Mutations in a helical minibinder against translation initiation factor IF-3

The binder covered a surface of translation initiation factor IF-3, from the Patescibacteria group, where largely hydrophobic strands and their adjoining loops meet a helix rich in charged side chains. All structures and binding effects described here were computed, and however reasonable they look, none was measured.

Target sequence: MRISHKKRKPEPKKIFFRNEGISAPEILVLDSAGANVGVLKTGEAIRRAREEELDLVLINPKSTPPVAKIMDFGQFRYQQEKEERIKQAHQHETEVKGVRLSLRIGPHDMDIRKIQAIKFLNDGDKVKIEIILRGRETQQKPAAREVVSKFTQMVDADLPVRLDQPVEVQFNKVTAIIAKK

Starting binder, 92 residues: SMREQGRQAHDEGNEALRVMEAKIRRMRENARSGEERRELRDLERQYERTRELTRRLEALLADPNASDPEIANAIADLWVYMMWNGLEELRQ

Folding the sequences together gives this model.
């Protein structure tokens, strides 16, 4: 069974055959500085790596003879796992980013918000478009709906979107959520 | 020789780049979810790192003064990166 052809997230990493896990009887050895030591019996290569308190790591199993490098595999793995944690911290789950508009927003400010919204959408996030109505503005909910709809159309013209939440009114707040199509 | 090993590694790097380009092109056309777009960005990063490593090796192979240790280190860097990220498996 075991046949998952789907590329998995690389947390369970490719198995690197190392030291006694190398089955080939002879290998081409690169030392820790990158020098070609030549073809050695695997046992001798393991002894050389251990003298430096390093590992013998198979880096090309398909060549003839296979190629191995003397290296600190623990440090290599630590650095790779650290890079993966940093990458995963930047690859967050879909978030909802707020973009605040005003009822009387001008064309220049509208364009600035559009550019911001498109950036969030391209990063894989959803955008919550929000207008908060104050004082007498609370009587202008239809106008606020129109501002949200116009903004959505402006974004859609540059980057196709879908409504994840249609335009809603909650007391003095008018909102919608859009996502990249 | 180390230069022959370098040419082989360079060919392997270019083959991985070719496969990744095809996958990136398809994903740019078809990715819809945030997860799919994140996967695309990961693959694009892997492509650029593999391309950088492959080009460094190419430059050393073209330089008649490049030493065997320099070439061997470039080979190792490319192969280890491809194995860590599972890029060889895209070839199998």

The binder's third helix supplied most of the interface. Its Pro69, Ala72, Asn73 and Ala76 lay along target Leu30, Ala33 to Ala35 and Lys69, while its Trp79, Val80, Met83 and Trp84 covered the area around target Phe16, Ile59 and Phe76. Each mutant was made from, and compared with, the best design so far, called the incumbent.

P69V/E89K was expected to be a weaker binder than the start. Binder Pro69 had rested against target Gly34 and Ala35, and binder Glu89 had formed a salt bridge with target Lys14. The mutant could not be placed reliably. Setting lysine against lysine may have caused repulsion, but that effect was not separated from losing the proline.

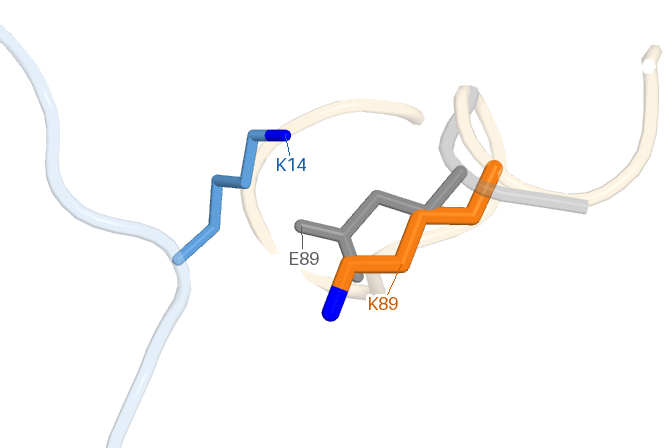
E89K beside target Lys14, with the mutant laid onto the earlier pose, the old side chain gray, the new one orange and target residues blue. Here and below, any dashes link polar atoms that lie close in one sampled model; the text counts only contacts that most of the models share.

D42Q/W84P was predicted to bind worse, and its position on the target was uncertain. Binder Asp42 had only grazed target Lys87, whereas Trp84 had lain against target Lys13, Phe16, Phe76, Arg77, Gln80 and Glu81. Proline removes that broad ring and disrupts helical hydrogen bonding, making W84P the likelier cause.

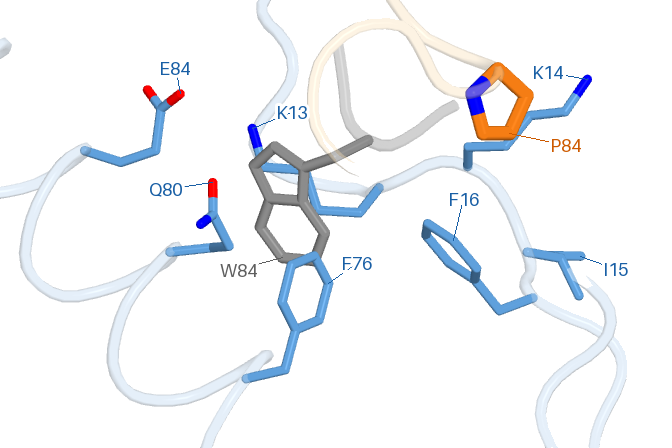
W84P laid onto the earlier pose, near target Lys13, Phe16, Phe76 and Gln80.

E12Y left predicted affinity about the same and was not kept. Binder Glu12 had been marginally in contact with target Asn60, and the tyrosine leaned on target Lys62. The binder shifted, gaining a salt bridge from its Arg49 to target Glu83 but losing the hydrogen bond from its Asn73 to target Lys69. These and other exchanges may have cancelled out.

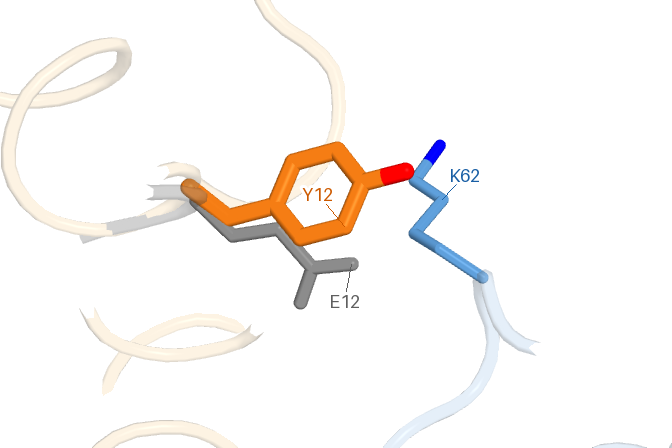
E12Y beside target Lys62, with the old binder laid onto the new pose.

P69E/V80E was a poorer predicted binder, with no dependable binding geometry. Binder Val80 had touched target Phe76, and burying a carboxylate beside that ring would probably be costly. Replacing Pro69 against the target loop could also have contributed.

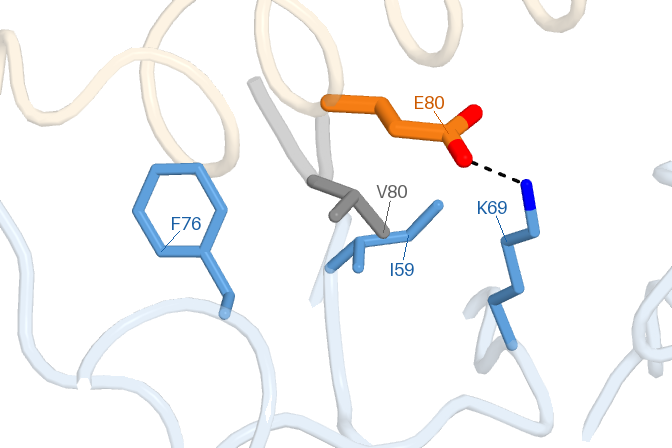
V80E with target Ile59, Lys69 and Phe76.

For D42H/N73A, predicted affinity was lower, and no trustworthy complex emerged. Binder Asn73 had hydrogen-bonded to target Lys69 and the backbone of target Ala33, which an alanine side chain cannot do. That loss was a plausible cause, although histidine near target Lys87 was not tested separately.

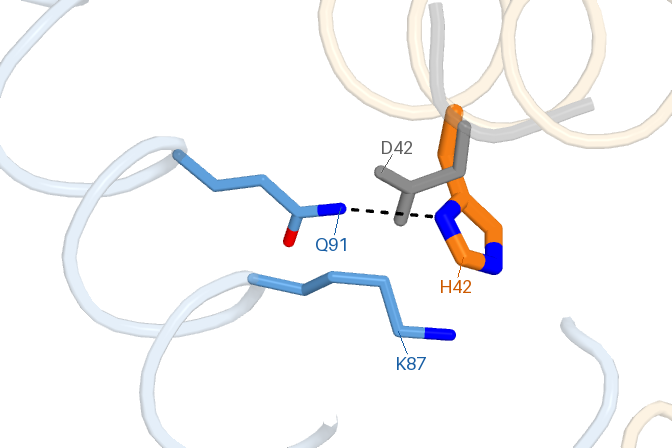
D42H with target Lys87 and Gln91.

V80M was expected to be a much stronger binder and became the incumbent. Where valine had reached only target Phe76, methionine contacted Phe16, Ile59, Met71, Phe73 and Phe76. Its longer, flexible side chain apparently filled a hydrophobic hollow that valine had left partly empty. As the pose adjusted, binder Met83 also met target Pro61, and binder Trp84 gained a hydrogen bond to target Glu84.

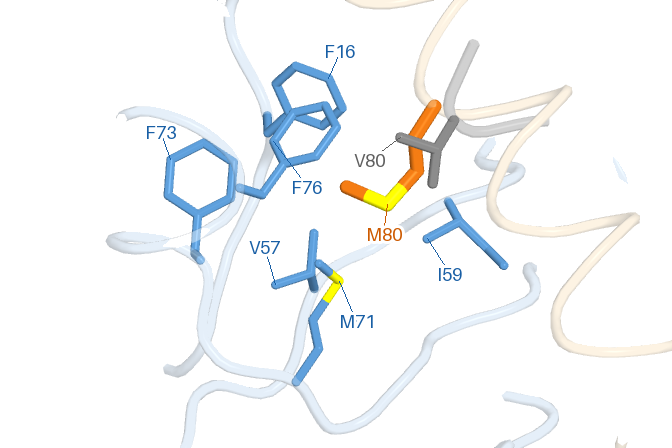
V80M among target Phe16, Val57, Ile59, Met71, Phe73 and Phe76.

P69H, made on the Met80 incumbent, was expected to hurt. Histidine kept the contact with target Gly34 but not Ala35, and in the shifted pose binder Met80 lost target Phe73. A compact proline may suit the start of this helix, where it approaches the target loop closely.

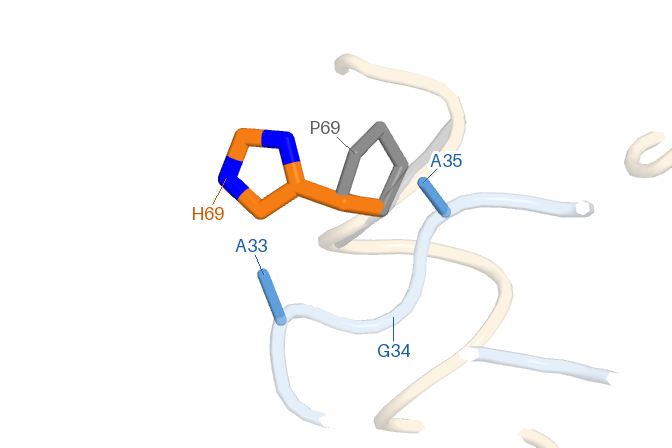
P69H beside target Ala33, Gly34 and Ala35, with the old binder laid onto the new pose.

With L87F, the design was predicted to bind worse. Neither side chain at this binder loop position made lasting contact with the target. The pose moved, however, and binder Met83 lost target Ile59 and Pro61, suggesting that the ring acted indirectly on how the third helix was seated.

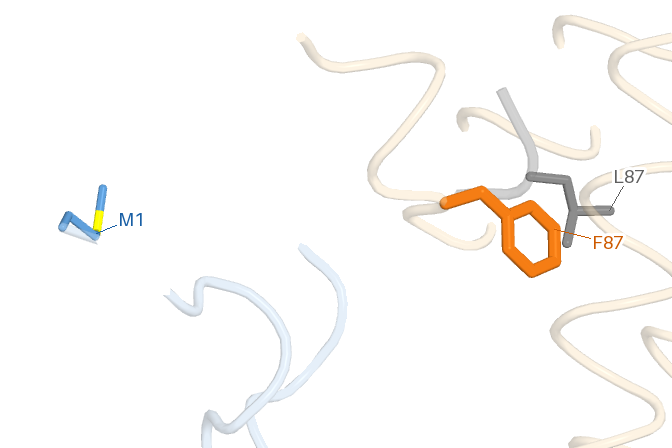
L87F with target Met1.

M80V/L87Y was a far poorer predicted binder. Valine retained target Met71, Phe73 and Phe76 but gave up Phe16 and Ile59, while binder Tyr87 found no consistent partner. New hydrogen bonds from binder Gln5 and Gln8 to target Asn60 apparently did not compensate. Shortening residue 80 probably explained much of the decline, given its earlier effect alone.

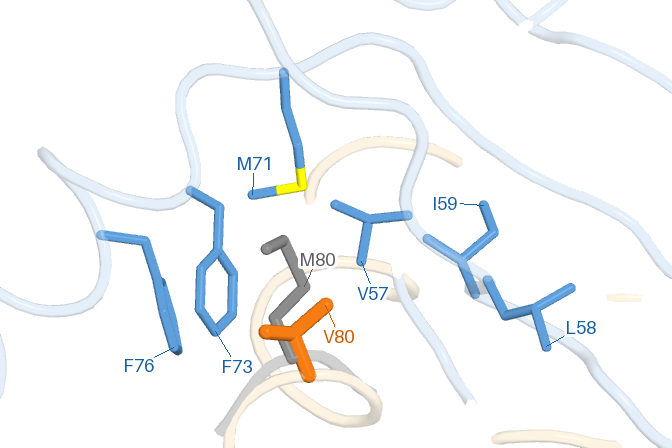
M80V near target Ile59, Met71, Phe73 and Phe76, with the old binder laid onto the new pose.

R38E/M80V had much lower predicted affinity than the incumbent. Binder Arg38 had merely brushed target Gln91, and glutamate made no persistent contact. Valine this time kept target Phe16, Ile59 and Phe76 but lost Met71 and Phe73. It seemed able to reach either side of the hollow, yet too short to span it as methionine did.

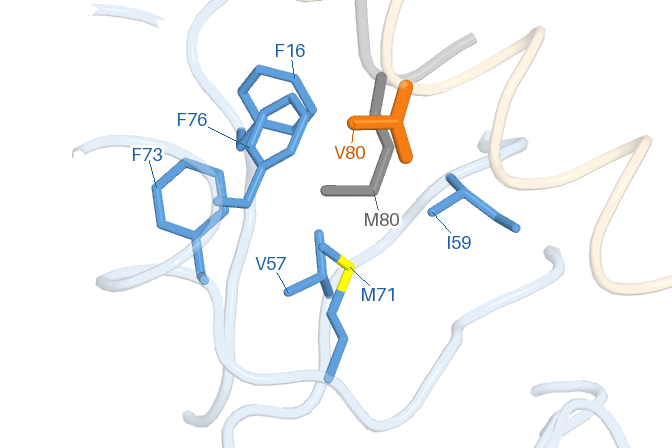
M80V among target Phe16, Ile59, Met71, Phe73 and Phe76.

R38W/A76Y was expected to be a far weaker binder and could not be positioned with confidence. Binder Arg38 had been peripheral, but Ala76 had sat in the middle of the binding helix, directly against target Lys69. Tyrosine may have been too bulky there, though a contribution from the tryptophan could not be excluded.

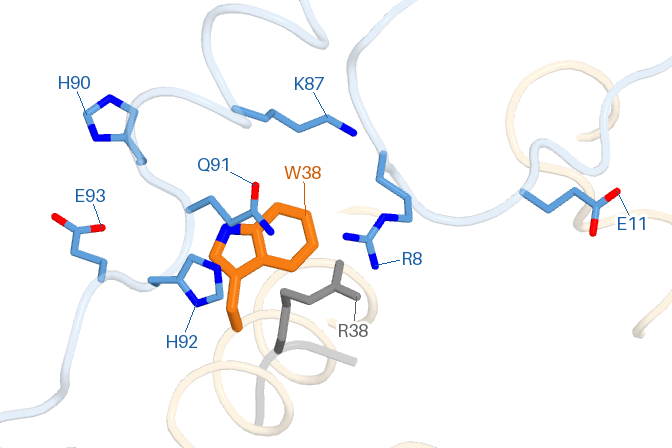
R38W near target Lys87, His90, Gln91 and His92.

R45S/E88D was predicted to bind better, and both mutations joined Met80 in the incumbent. Arg45, on the binder's second helix, had pressed against the similarly charged target Lys87, whereas serine only skimmed it. In the binder loop, Glu88 had lacked a steady partner, while Asp88 lightly touched target Lys14 and Lys62, and neighbouring Glu89 regained its salt bridge to Lys14. Relief of repulsion, a better placed loop or both could have accounted for the gain.

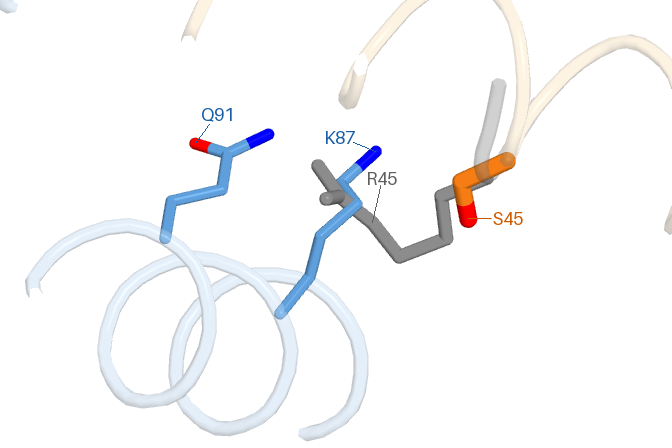
R45S with target Lys87 and Gln91.

M83Q lowered predicted affinity relative to this new incumbent. Binder Met83 had contacted target Lys14, Phe16, Ile59 and Pro61. Glutamine kept Lys14 and Phe16 and added a hydrogen bond to the backbone of target Ile15, but lost Ile59 and Pro61. The polar bond seemingly did not repay the lost hydrophobic packing.

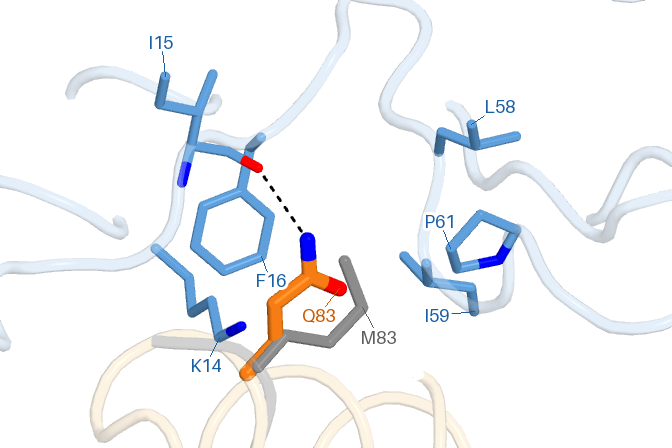
M83Q near target Lys14, Ile15, Phe16, Ile59 and Pro61, with the old binder laid onto the new pose.

W84N was expected to hurt greatly, and it left the binding arrangement unresolved. Binder Trp84 had stretched from target Lys13 and Phe16 to the target helix, hydrogen-bonding with Glu84 there. Asparagine can also donate a hydrogen bond but covers far less area, so the large aromatic surface was probably what mattered.

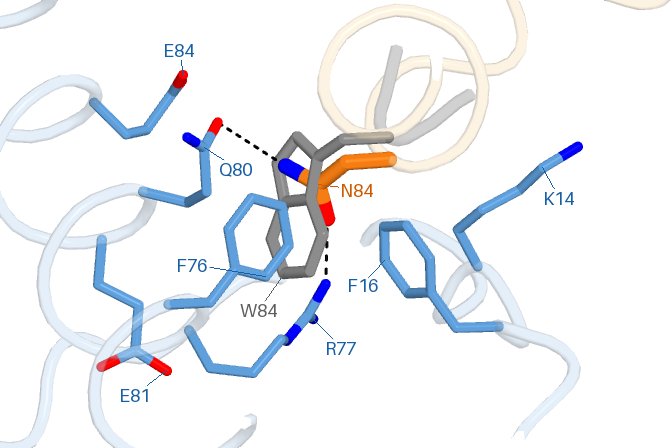
W84N near target Phe16, Phe76, Arg77, Gln80, Glu81 and Glu84.

W79M gave a poorer predicted binder. Binder Trp79 had covered target Ile59, Asn60 and Val67, while methionine made only glancing contact with Ile59 and Asn60. Binder Asn73 also lost its hydrogen bond to target Lys69. Hydrophobic character alone appeared insufficient on this part of the sheet, where a broad ring could cover more.

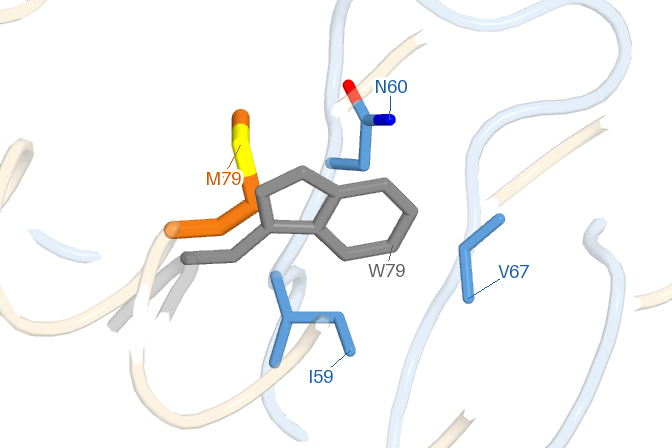
W79M with target Ile59, Asn60 and Val67.

E35Q/A76M was predicted to bind much worse. Binder residue 35 had no stable target contact in either form. Met76 added target Ile59 to the existing Lys69 contact, but binder Asn73 lost its hydrogen bonds to target Ala33 and Lys69, and binder Pro69 left target Gly34. As with tyrosine, bulk at position 76 may have crowded the interface, although neither mutation was tested alone.

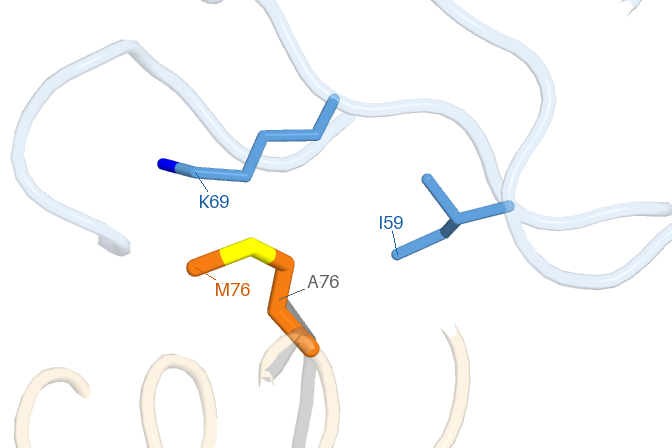
A76M with target Ile59 and Lys69.

The best design overall was V80M/R45S/E88D. It was expected to be a much stronger binder than the start, and its interface was modelled with confidence.

Final sequence: SMREQGRQAHDEGNEALRVMEAKIRRMRENARSGEERRELRDLESQYERTRELTRRLEALLADPNASDPEIANAIADLWMYMMWNGLDELRQ

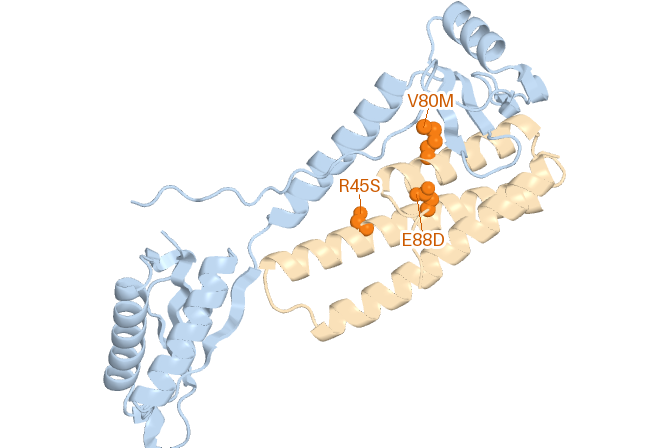
The whole final complex, with the target pale blue, the binder pale orange and the side chains that differ from the start shown as orange spheres.

For this target, the predictions favored a helix presenting a continuous hydrophobic face. The clearest gain came from a long, flexible nonpolar side chain at binder position 80, reaching target Phe16, Ile59, Met71 and Phe76. Around it, the preferred binder residues were tryptophan at 79 over the strands, methionine at 83 toward target Ile59 and Pro61, and especially tryptophan at 84 against the target helix. Proline was preferred at 69. A small residue at 76 and a hydrogen-bonding asparagine at 73 also appeared useful, though that evidence came from paired mutations.

At the rim, the predictions favored complementary charge, with binder Asp42, Arg49 and Glu89 pairing with target Lys87, Glu83 and Lys14 respectively in the final model. They argued against smaller or more polar side chains on the hydrophobic face and an aromatic ring at binder position 87. More tentatively, they disfavored bulk at binder position 76 and positive charges facing target Lys14 or Lys87.